# Minibinder variants against D-amino-acid oxidase

The target is D-amino-acid oxidase from Gammaproteobacteria.

Target sequence: MKNAAVVGAGVMGCLLALRLQKEGWQVTLFEAETSFNNCSFAAAGLLAPLSELDKAEQVIFSLGMESVDTLWKLILNQLTDPIYFRQEGSLVVHHPQDKAEWQQFSTRIVNKLSDSCYQLLTQDTLSQLEPELNQFKVGYYFPKEAQLDNQALLLALKKHLCQQGVIWREQTFVAHLHSGQVATAKESYVFDFVFDCRGIGAKSTFANLRGLRGELIWLHAPEVRLQRPIRFLHPRYNIYIVPRPNSYYLVGASELETEDPSPISVRTTLELLTAVYYVHRGFAEARIIKTVTHSRPTLVHHQPRIKYAKQLIAVNGLYRHGFLIAPALVEEIIRGLKSNQKDICYPELWEAYS

Starting binder sequence: NEERIRAARRGIRRFQRFLRELERETGDDANSRFIRNLVRLLISMIRQYLAAFQRGEGSEAQYDFLQDDRIDSIIAMFRESLAMFKEQRRQ

The two are predicted to dock like this:
């Protein structure tokens, strides 16, 4: 019987623990906190590999498509709790006075994607998809894009992993780790393999790892009926709106070059609220349920990295793409683990430790 | 401490003046009411900063927000938002 440590309880750590458990490993998961106070829990659960190709690297698209086409459904089928998941597409709209932003988006999408991946909509066809957005005259529709309730997912993953015999060590800060070994304040543990999924906590392992601050707002808006995620393009008011059950909406997100953990700023609050109201006037009477700030673990080119040693694999730099790419990254890590890095599909993501 | 109190009072006065300008310049349409209500929310938030500063509390970030260039930027944002909403009505 082989035993593994997984350090970090974000989406990457939880999915890796799930996959290792299915491979017959005895898994111990270490998490420094008592609640999901991490980037994954704070995220929007948007699965947008196609519309993100506007600015994202090609590898993110490849990992994202694998995750959305196949892997998320397989993962969700393993859980006893039903998780809100909708693959009903996403819609990108813009402010008519921002022709340059729209033209750049259109050019990138058309150049990078086959015609089958998107639909350019007229006002009539857009209104058929989103009857309450009839003010917009054009939009891009990406029918394969999806969303999931990331908070419910993480809670369900923890429940399932514990029921399957994963040892879950909460409030257990890992001060040091290396091949086959995990050290806490109280003691050291020996494992056949260690998986470092610490996100921003692994700066000593990943050069140039930095946190990018994201800010977002949860609204309750019973006067609004949007069916799918909406992205609104504007130089100042660039937002996404992710509908959730019972008239809840997640609106985000800023991206700031700081690791400041303070609450949402007044400027961001005003910008997000102004933009969401522009998209749909029914948001005027929405209730602000909560605001969220978090730090996205980010590496150069916004690409993830997988570092390996004899009994250690570290993965980091998921940026804002964590839920999009984590399932495919887990499969890549397992391929590398089982083949001593010989059967990998994304060699550009791998580098030897030290 | 006394400088922070003065900054908060000045910020309130500047946004109150701006609100009065909006009340003269904008109508009773939903978009105009929304922007005026955001300005009222902002004034309320700055009053909370003032109260905290008077108790010897508050943060450097709250004080930095109240600098003249920051206030200028927020006023410009509101003006841009009104212009954006006028374009929406024509479209």
């Amino acid at each position: 019987m082989k035993n593994a440590a997984v350090v970090g309880a974000g989406v990457m750590g939880c999915l890796l623990a799930l996959r290792l458990q299915k491979e017959g490993w005895q898994v111990t998961l270490f998490e420094a906190e008592t609640s999901f106070n991490n980037c994954s829990f704070a995220a929007a659960g948007l699965l947008a590999p196609l519309s993100e190709l506007d600015k994202a690297e090609q590898v993110i698209f490849s990992l994202g498509m694998e995750s959305v086409d196949t892997l998320w459904k397989l993962i969700l089928n393993q859980l006893t709790d039903p998780i809100y998941f909708r693959q009903e597409g996403s819609l990108v709209v813009h402010h008519p006075q921002d022709k340059a932003e729209w033209q750049q988006f259109s050019t990138r999408i058309v150049n990078k994607l086959s015609d089958s991946c998107y639909q350019l909509l007229t006002q009539d066809t857009l209104s058929q998809l989103e009857p309450e957005l009839n003010q917009f005259k054009v939009g891009y529709y990406f029918p394969k894009e999806a969303q999931l309730d990331n908070q419910a997912l993480l809670l369900a993953l923890k429940k399932h992993l514990c029921q399957q015999g994963v040892i879950w060590r909460e409030q257990t800060f890992v001060a040091h780790l290396h091949s086959g070994q995990v050290a806490t304040a109280k003691e050291s543990y020996v494992f056949d393999f260690v998986f470092d999924c610490r996100g921003i906590g692994a700066k000593s392992t990943f050069a140039n790892l930095r946190g990018l601050r994201g800010e977002l707002i949860w609204l309750h808006a019973p006067e609004v009926r949007l069916q799918r995620p909406i992205r609104f393009l504007h130089p100042r008011y660039n937002i996404y709106i992710v509908p959730r059950p019972n008239s809840y909406y997640l609106v985000g997100a800023s991206e700031l070059e700081t690791e400041d953990p303070s609450p949402i700023s007044v400027r961001t609050t005003l910008e997000l609220l102004t933009a969401v109201y522009y998209v749909h006037r029914g948001f005027a009477e929405a209730r602000i349920i909560k605001t969220v700030t978090h730090s996205r673990p980010t590496l150069v080119h916004h690409q993830p990295r997988i570092k390996y040693a004899k009994q250690l694999i570290a993965v980091n730099g998921l940026y804002r793409h964590g839920f999009l790419i984590a399932p495919a990254l887990v499969e890549e890590i397992i391929r590398g683990l089982k083949s001593n890095q010989k059967d990998i599909c994304y060699p550009e993501l791998w580098e030897a430790y030290s | 401490n006394e400088e922070r109190i003065r900054a908060a009072r000045r910020g309130i006065r500047r946004f109150q003046r701006f609100l009065r300008e909006l009340e003269r310049e904008t109508g009773d349409d939903a978009n105009s009411r929304f922007i005026r209500n955001l300005v009222r929310l902002l004034i309320s938030m700055i009053r909370q900063y003032l109260a905290a500063f008077q108790r010897g509390e508050g943060s450097e970030a709250q004080y930095d927000f109240l600098q003249d260039d920051r206030i200028d930027s927020i006023i410009a944002m509101f003006r841009e938002s009104l212009a954006m909403f006028k374009e929406q009505r024509r479209q």

All structures and binding outcomes here are computed predictions, with nothing measured.

## 1. N31D

Binder N31 sits in helix 2. Its contacts are unknown, because the starting design, the first reference, cannot be placed reliably on the target. Introducing N31D is predicted to raise binding.

D31 lies against target Y277, hydrogen-bonds to it and forms a salt bridge with target R281. Pairing a carboxylate with that arginine probably helps settle the binder in one orientation. This mutant becomes the reference.

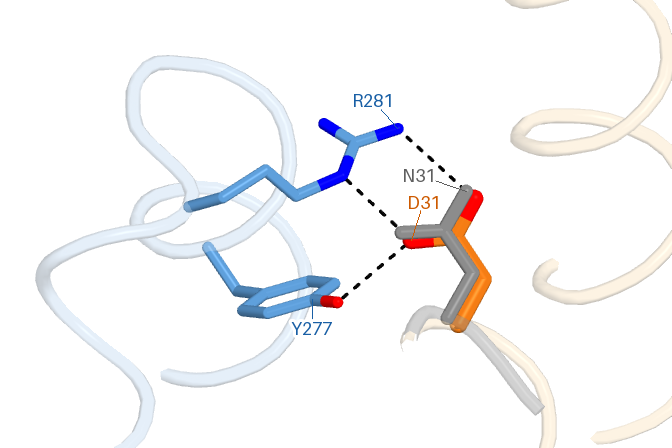
N31D with target Y277 and R281, showing the old side chain in gray, the new one in orange and target residues in blue. Dashes in these pictures mark polar contacts in a single prediction; a bond that most other predictions lack is treated as absent in the text.

## 2. L38A

Binder L38, in helix 2, rests against target L270 and L273. After L38A, the predicted affinity is far lower.

The mutant has no dependable placement from which to read contacts. Alanine likely leaves too little hydrophobic surface to meet the target's leucines. The reference keeps L38.

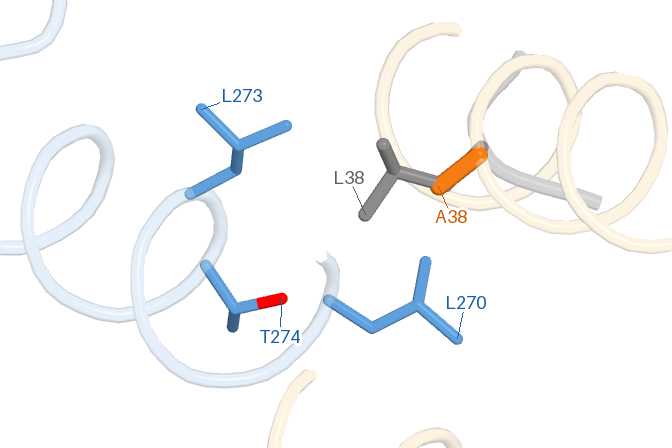
L38A with target L270, L273 and T274.

## 3. A30P

Binder A30, in helix 2, hydrogen-bonds through its backbone to target Y277. For the A30P mutant, computed affinity stays about level with the reference.

P30 only grazes Y277, and the hydrogen bond is gone. That bond seems dispensable, perhaps because binder D31 also engages the tyrosine. The edit is not carried forward.

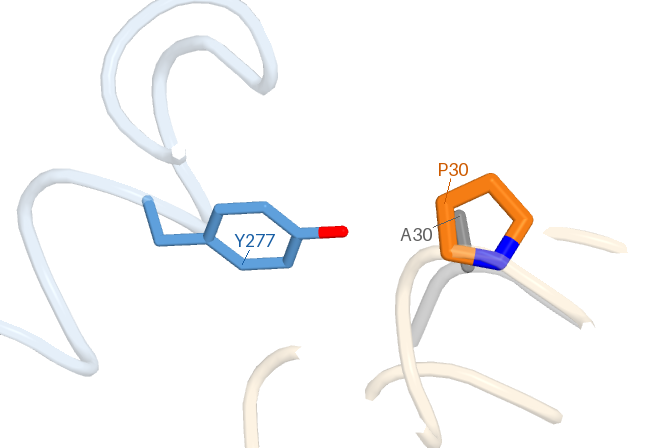
A30P with target Y277.

## 4. Q88R

Binder Q88, in helix 4, lies against target Y278 and hydrogen-bonds to its backbone and to target R281. Introducing Q88R is expected to leave binding essentially intact.

R88 keeps the bond to Y278 and contacts target Q135, Y278 and R281. However, both it and binder R89 now place positive charge near R281, so repulsion may cancel the added packing. Q88 stays.

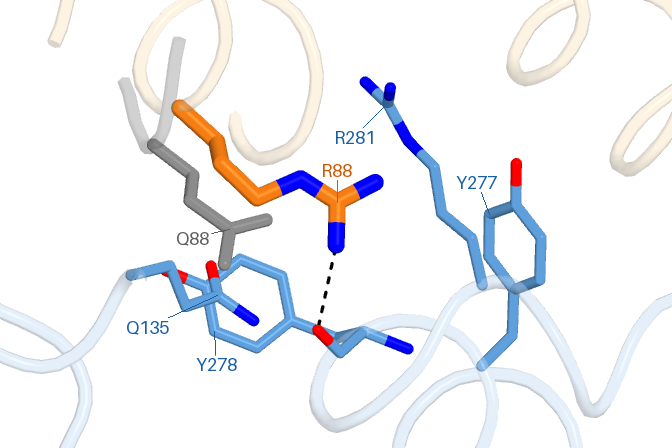
Q88R with target Q135, Y277, Y278 and R281.

## 5. S81L

Binder S81, in helix 4, hydrogen-bonds to target Y237. After S81L, the modelled affinity is lower.

L81 presses against target Y237 and T274, but the serine's hydrogen bond disappears, as does one from the backbone of binder M77 to Y237. Hydrophobic contact apparently does not repay these polar losses. The edit is dropped.

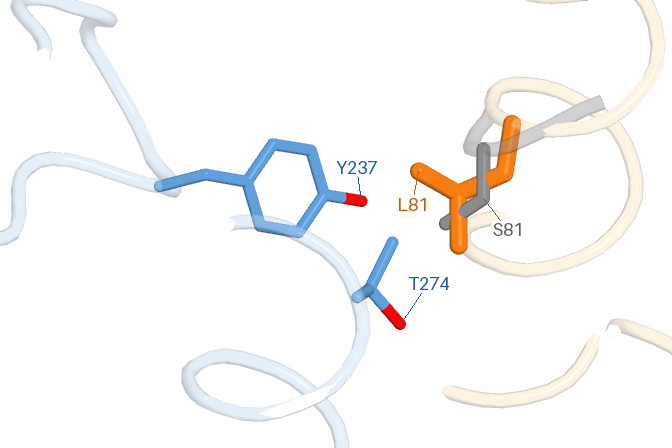
S81L with target Y237 and T274.

## 6. S81I

The same binder serine, hydrogen-bonded to target Y237 in the reference, now becomes a β-branched isoleucine. For the S81I mutant, predicted affinity falls relative to the reference.

I81 touches target Y237 and T274 and gives up the same hydrogen bonds as leucine. The shared result suggests that the cost comes from bulk or the missing hydroxyl, whatever the branching. S81 stays.

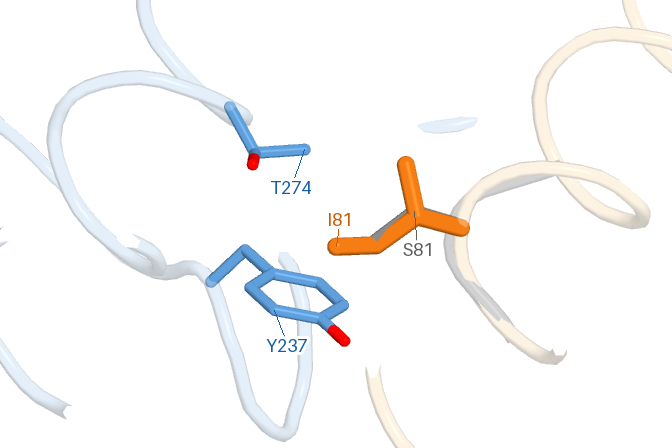
S81I with target Y237 and T274.

## 7. Q91E

Binder Q91, in the loop at the C-terminus, makes only glancing contact with target P96 and K137. Introducing Q91E is predicted to leave binding about the same.

E91 settles against P96, and its backbone hydrogen-bonds to K137. Chain ends are often mobile, which may be why these contacts count for little. The edit is not kept.

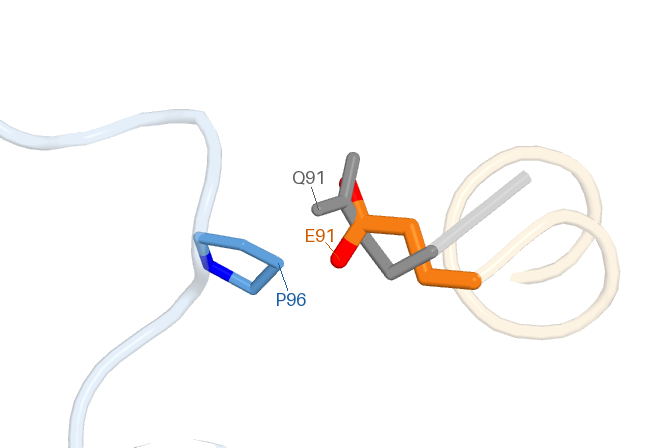
Q91E with target P96.

## 8. L42A

Binder L42, in helix 2, contacts target V266 and L270. After L42A, the computed affinity is far higher.

A42 touches only L270, and the surrounding interface rearranges. Binder Y49 gains a hydrogen bond to the backbone of target V266, binder F65 reaches target R267, and binder L38 trades target L270 for T274. Binder F34 loses contact with T274, and binder A30 loses its backbone bond to target Y277.

The leucine may have acted as a wedge, with alanine letting the helices seat better. This mutant, N31D+L42A, becomes the reference.

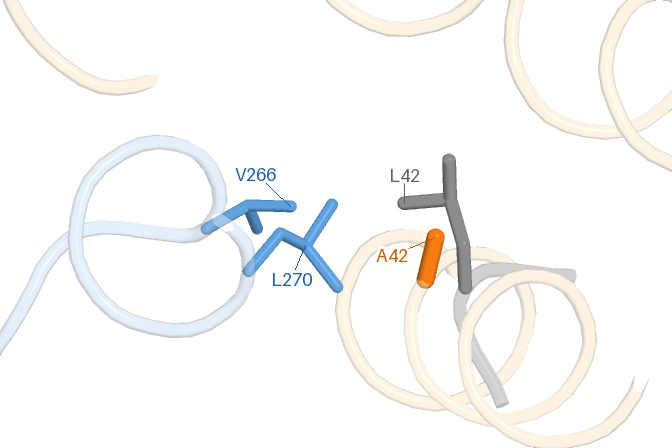
L42A with target V266 and L270.

## 9. F85Y

Binder F85, in helix 4, sits against target Y277 and Y278, with its backbone hydrogen-bonded to target R281. For the F85Y mutant, modelled affinity rises relative to the reference.

Y85 retains these contacts and adds a hydrogen bond to the backbone of target T274. Nearby, binder M77 gains contact with T274 and leaves target R236. The likely benefit is a hydroxyl that finds a partner while the ring keeps its packing. The reference is now N31D+L42A+F85Y.

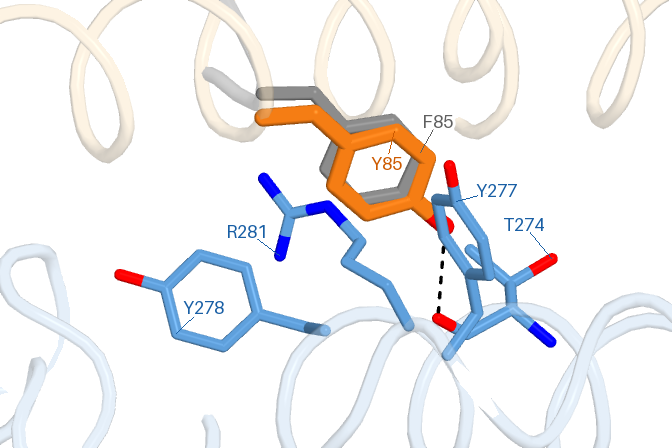
F85Y with target T274, Y277, Y278 and R281.

## 10. R70Q

Binder R70, in helix 4, only brushes target R267. After R70Q, the predicted affinity is about the same.

Q70 hydrogen-bonds to R267 through both backbone and side chain. New bonds and less positive charge beside an arginine look favorable, so the contacts do not explain the level result. R70 stays.

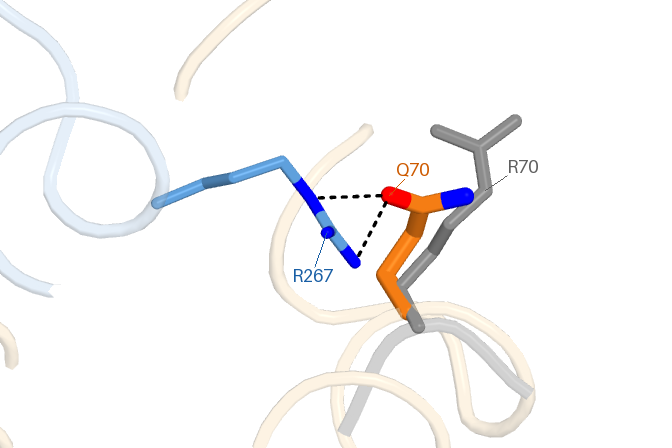
R70Q with target R267.

## 11. F65E

Binder F65, in helix 3, leans on target V266 and R267. Introducing F65E is predicted to raise binding.

E65 contacts target S265 and hydrogen-bonds to the backbone of V266. Elsewhere, binder R70 gains a backbone hydrogen bond to R267, binder I74 meets target L270, and binder M77 loses target T274.

V266 lies where a target loop turns into a helix. Such sites often expose backbone NH groups, which probably suit a carboxylate better than a phenyl ring. F65E joins the reference.

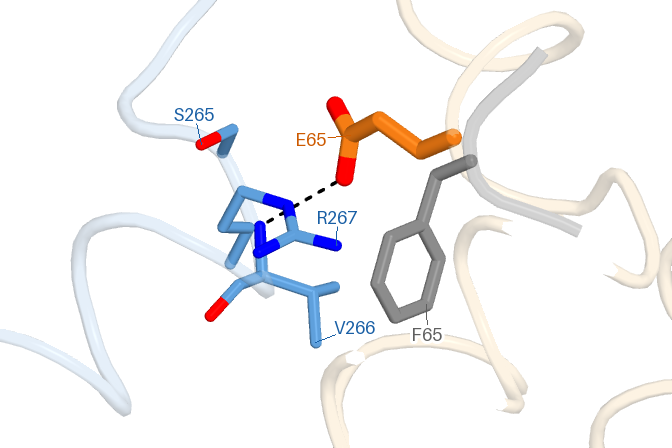
F65E with target S265, V266 and R267.

## 12. M77L

Binder M77, in helix 4, lies across target L270 and E271. For the M77L mutant, computed affinity stays roughly level with the reference.

L77 touches the same residues. Binder S81 gains contact with target T274, while binder R70 loses its backbone bond to target R267. A similarly sized hydrophobic side chain seems to serve equally well. The reference keeps M77.

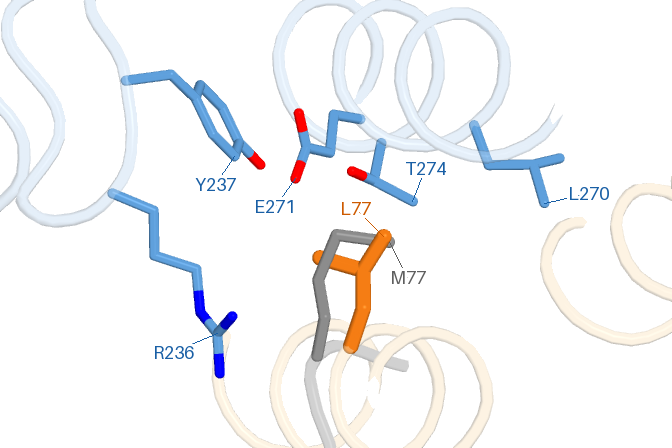
M77L with target R236, Y237, L270, E271 and T274.

## 13. F34I

Binder F34, in helix 2, nestles against target Y277 and A284. After F34I, the predicted affinity is far lower.

I34 still touches both, and binder M84 gains target Y278. However, binder D31 loses its packing against Y277, binder F78 leaves target T274, and binder R70 loses its backbone bond to target R267. These scattered losses suggest that the flat ring sets the binder's seating in a way the smaller, branched isoleucine cannot. F34 stays.

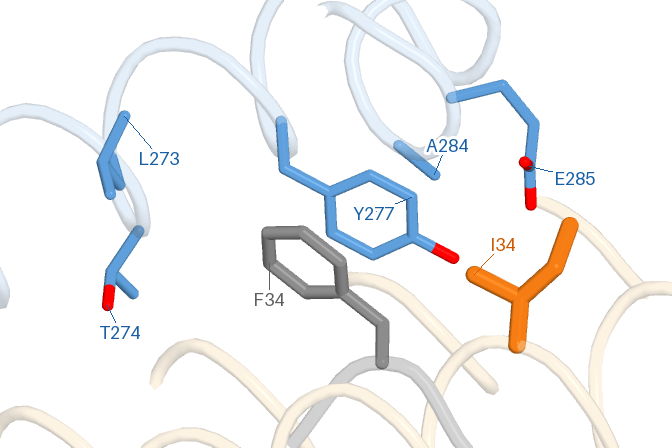
F34I with target L273, T274, Y277, A284 and E285.

## Final design

The best design in the series is N31D+L42A+F65E+F85Y. Its predicted binding is far better than that of the start, and its interface is modelled with confidence.

Final binder sequence: NEERIRAARRGIRRFQRFLRELERETGDDADSRFIRNLVRLAISMIRQYLAAFQRGEGSEAQYDELQDDRIDSIIAMFRESLAMYKEQRRQ

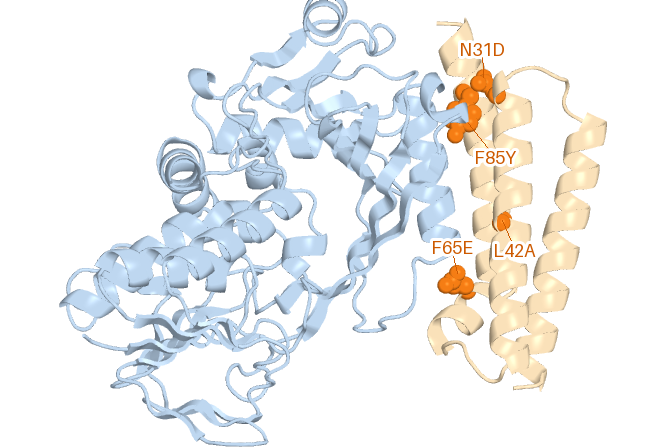
The whole final complex, with the target in pale blue, the binder in pale orange and the side chains that differ from the start as orange spheres.

## What this target wants from a binder

The predictions favor a binder that covers the target's helical surface from V266 to A284, with a hydrophobic center and an acidic residue toward each end. Binder D31 pairs with target R281 and Y277, while binder E65 meets the backbone of target V266. Around Y277, they favor aromatic rings: phenylalanine at binder position 34, and tyrosine at 85, where it also bonds to the target backbone.

Along target L270, L273 and T274, the favored size depends on the position. Binder position 38 does best with leucine, 42 with the smaller alanine, and 77 takes methionine or leucine. Binder position 81 favors a small, polar serine facing target Y237.

The edits to avoid are alanine at binder position 38, isoleucine at 34, a return to leucine at 42, and bulky aliphatic side chains at 81. The substitutions tried at binder positions 30, 70, 88 and 91 change predicted binding little, even where they add contacts.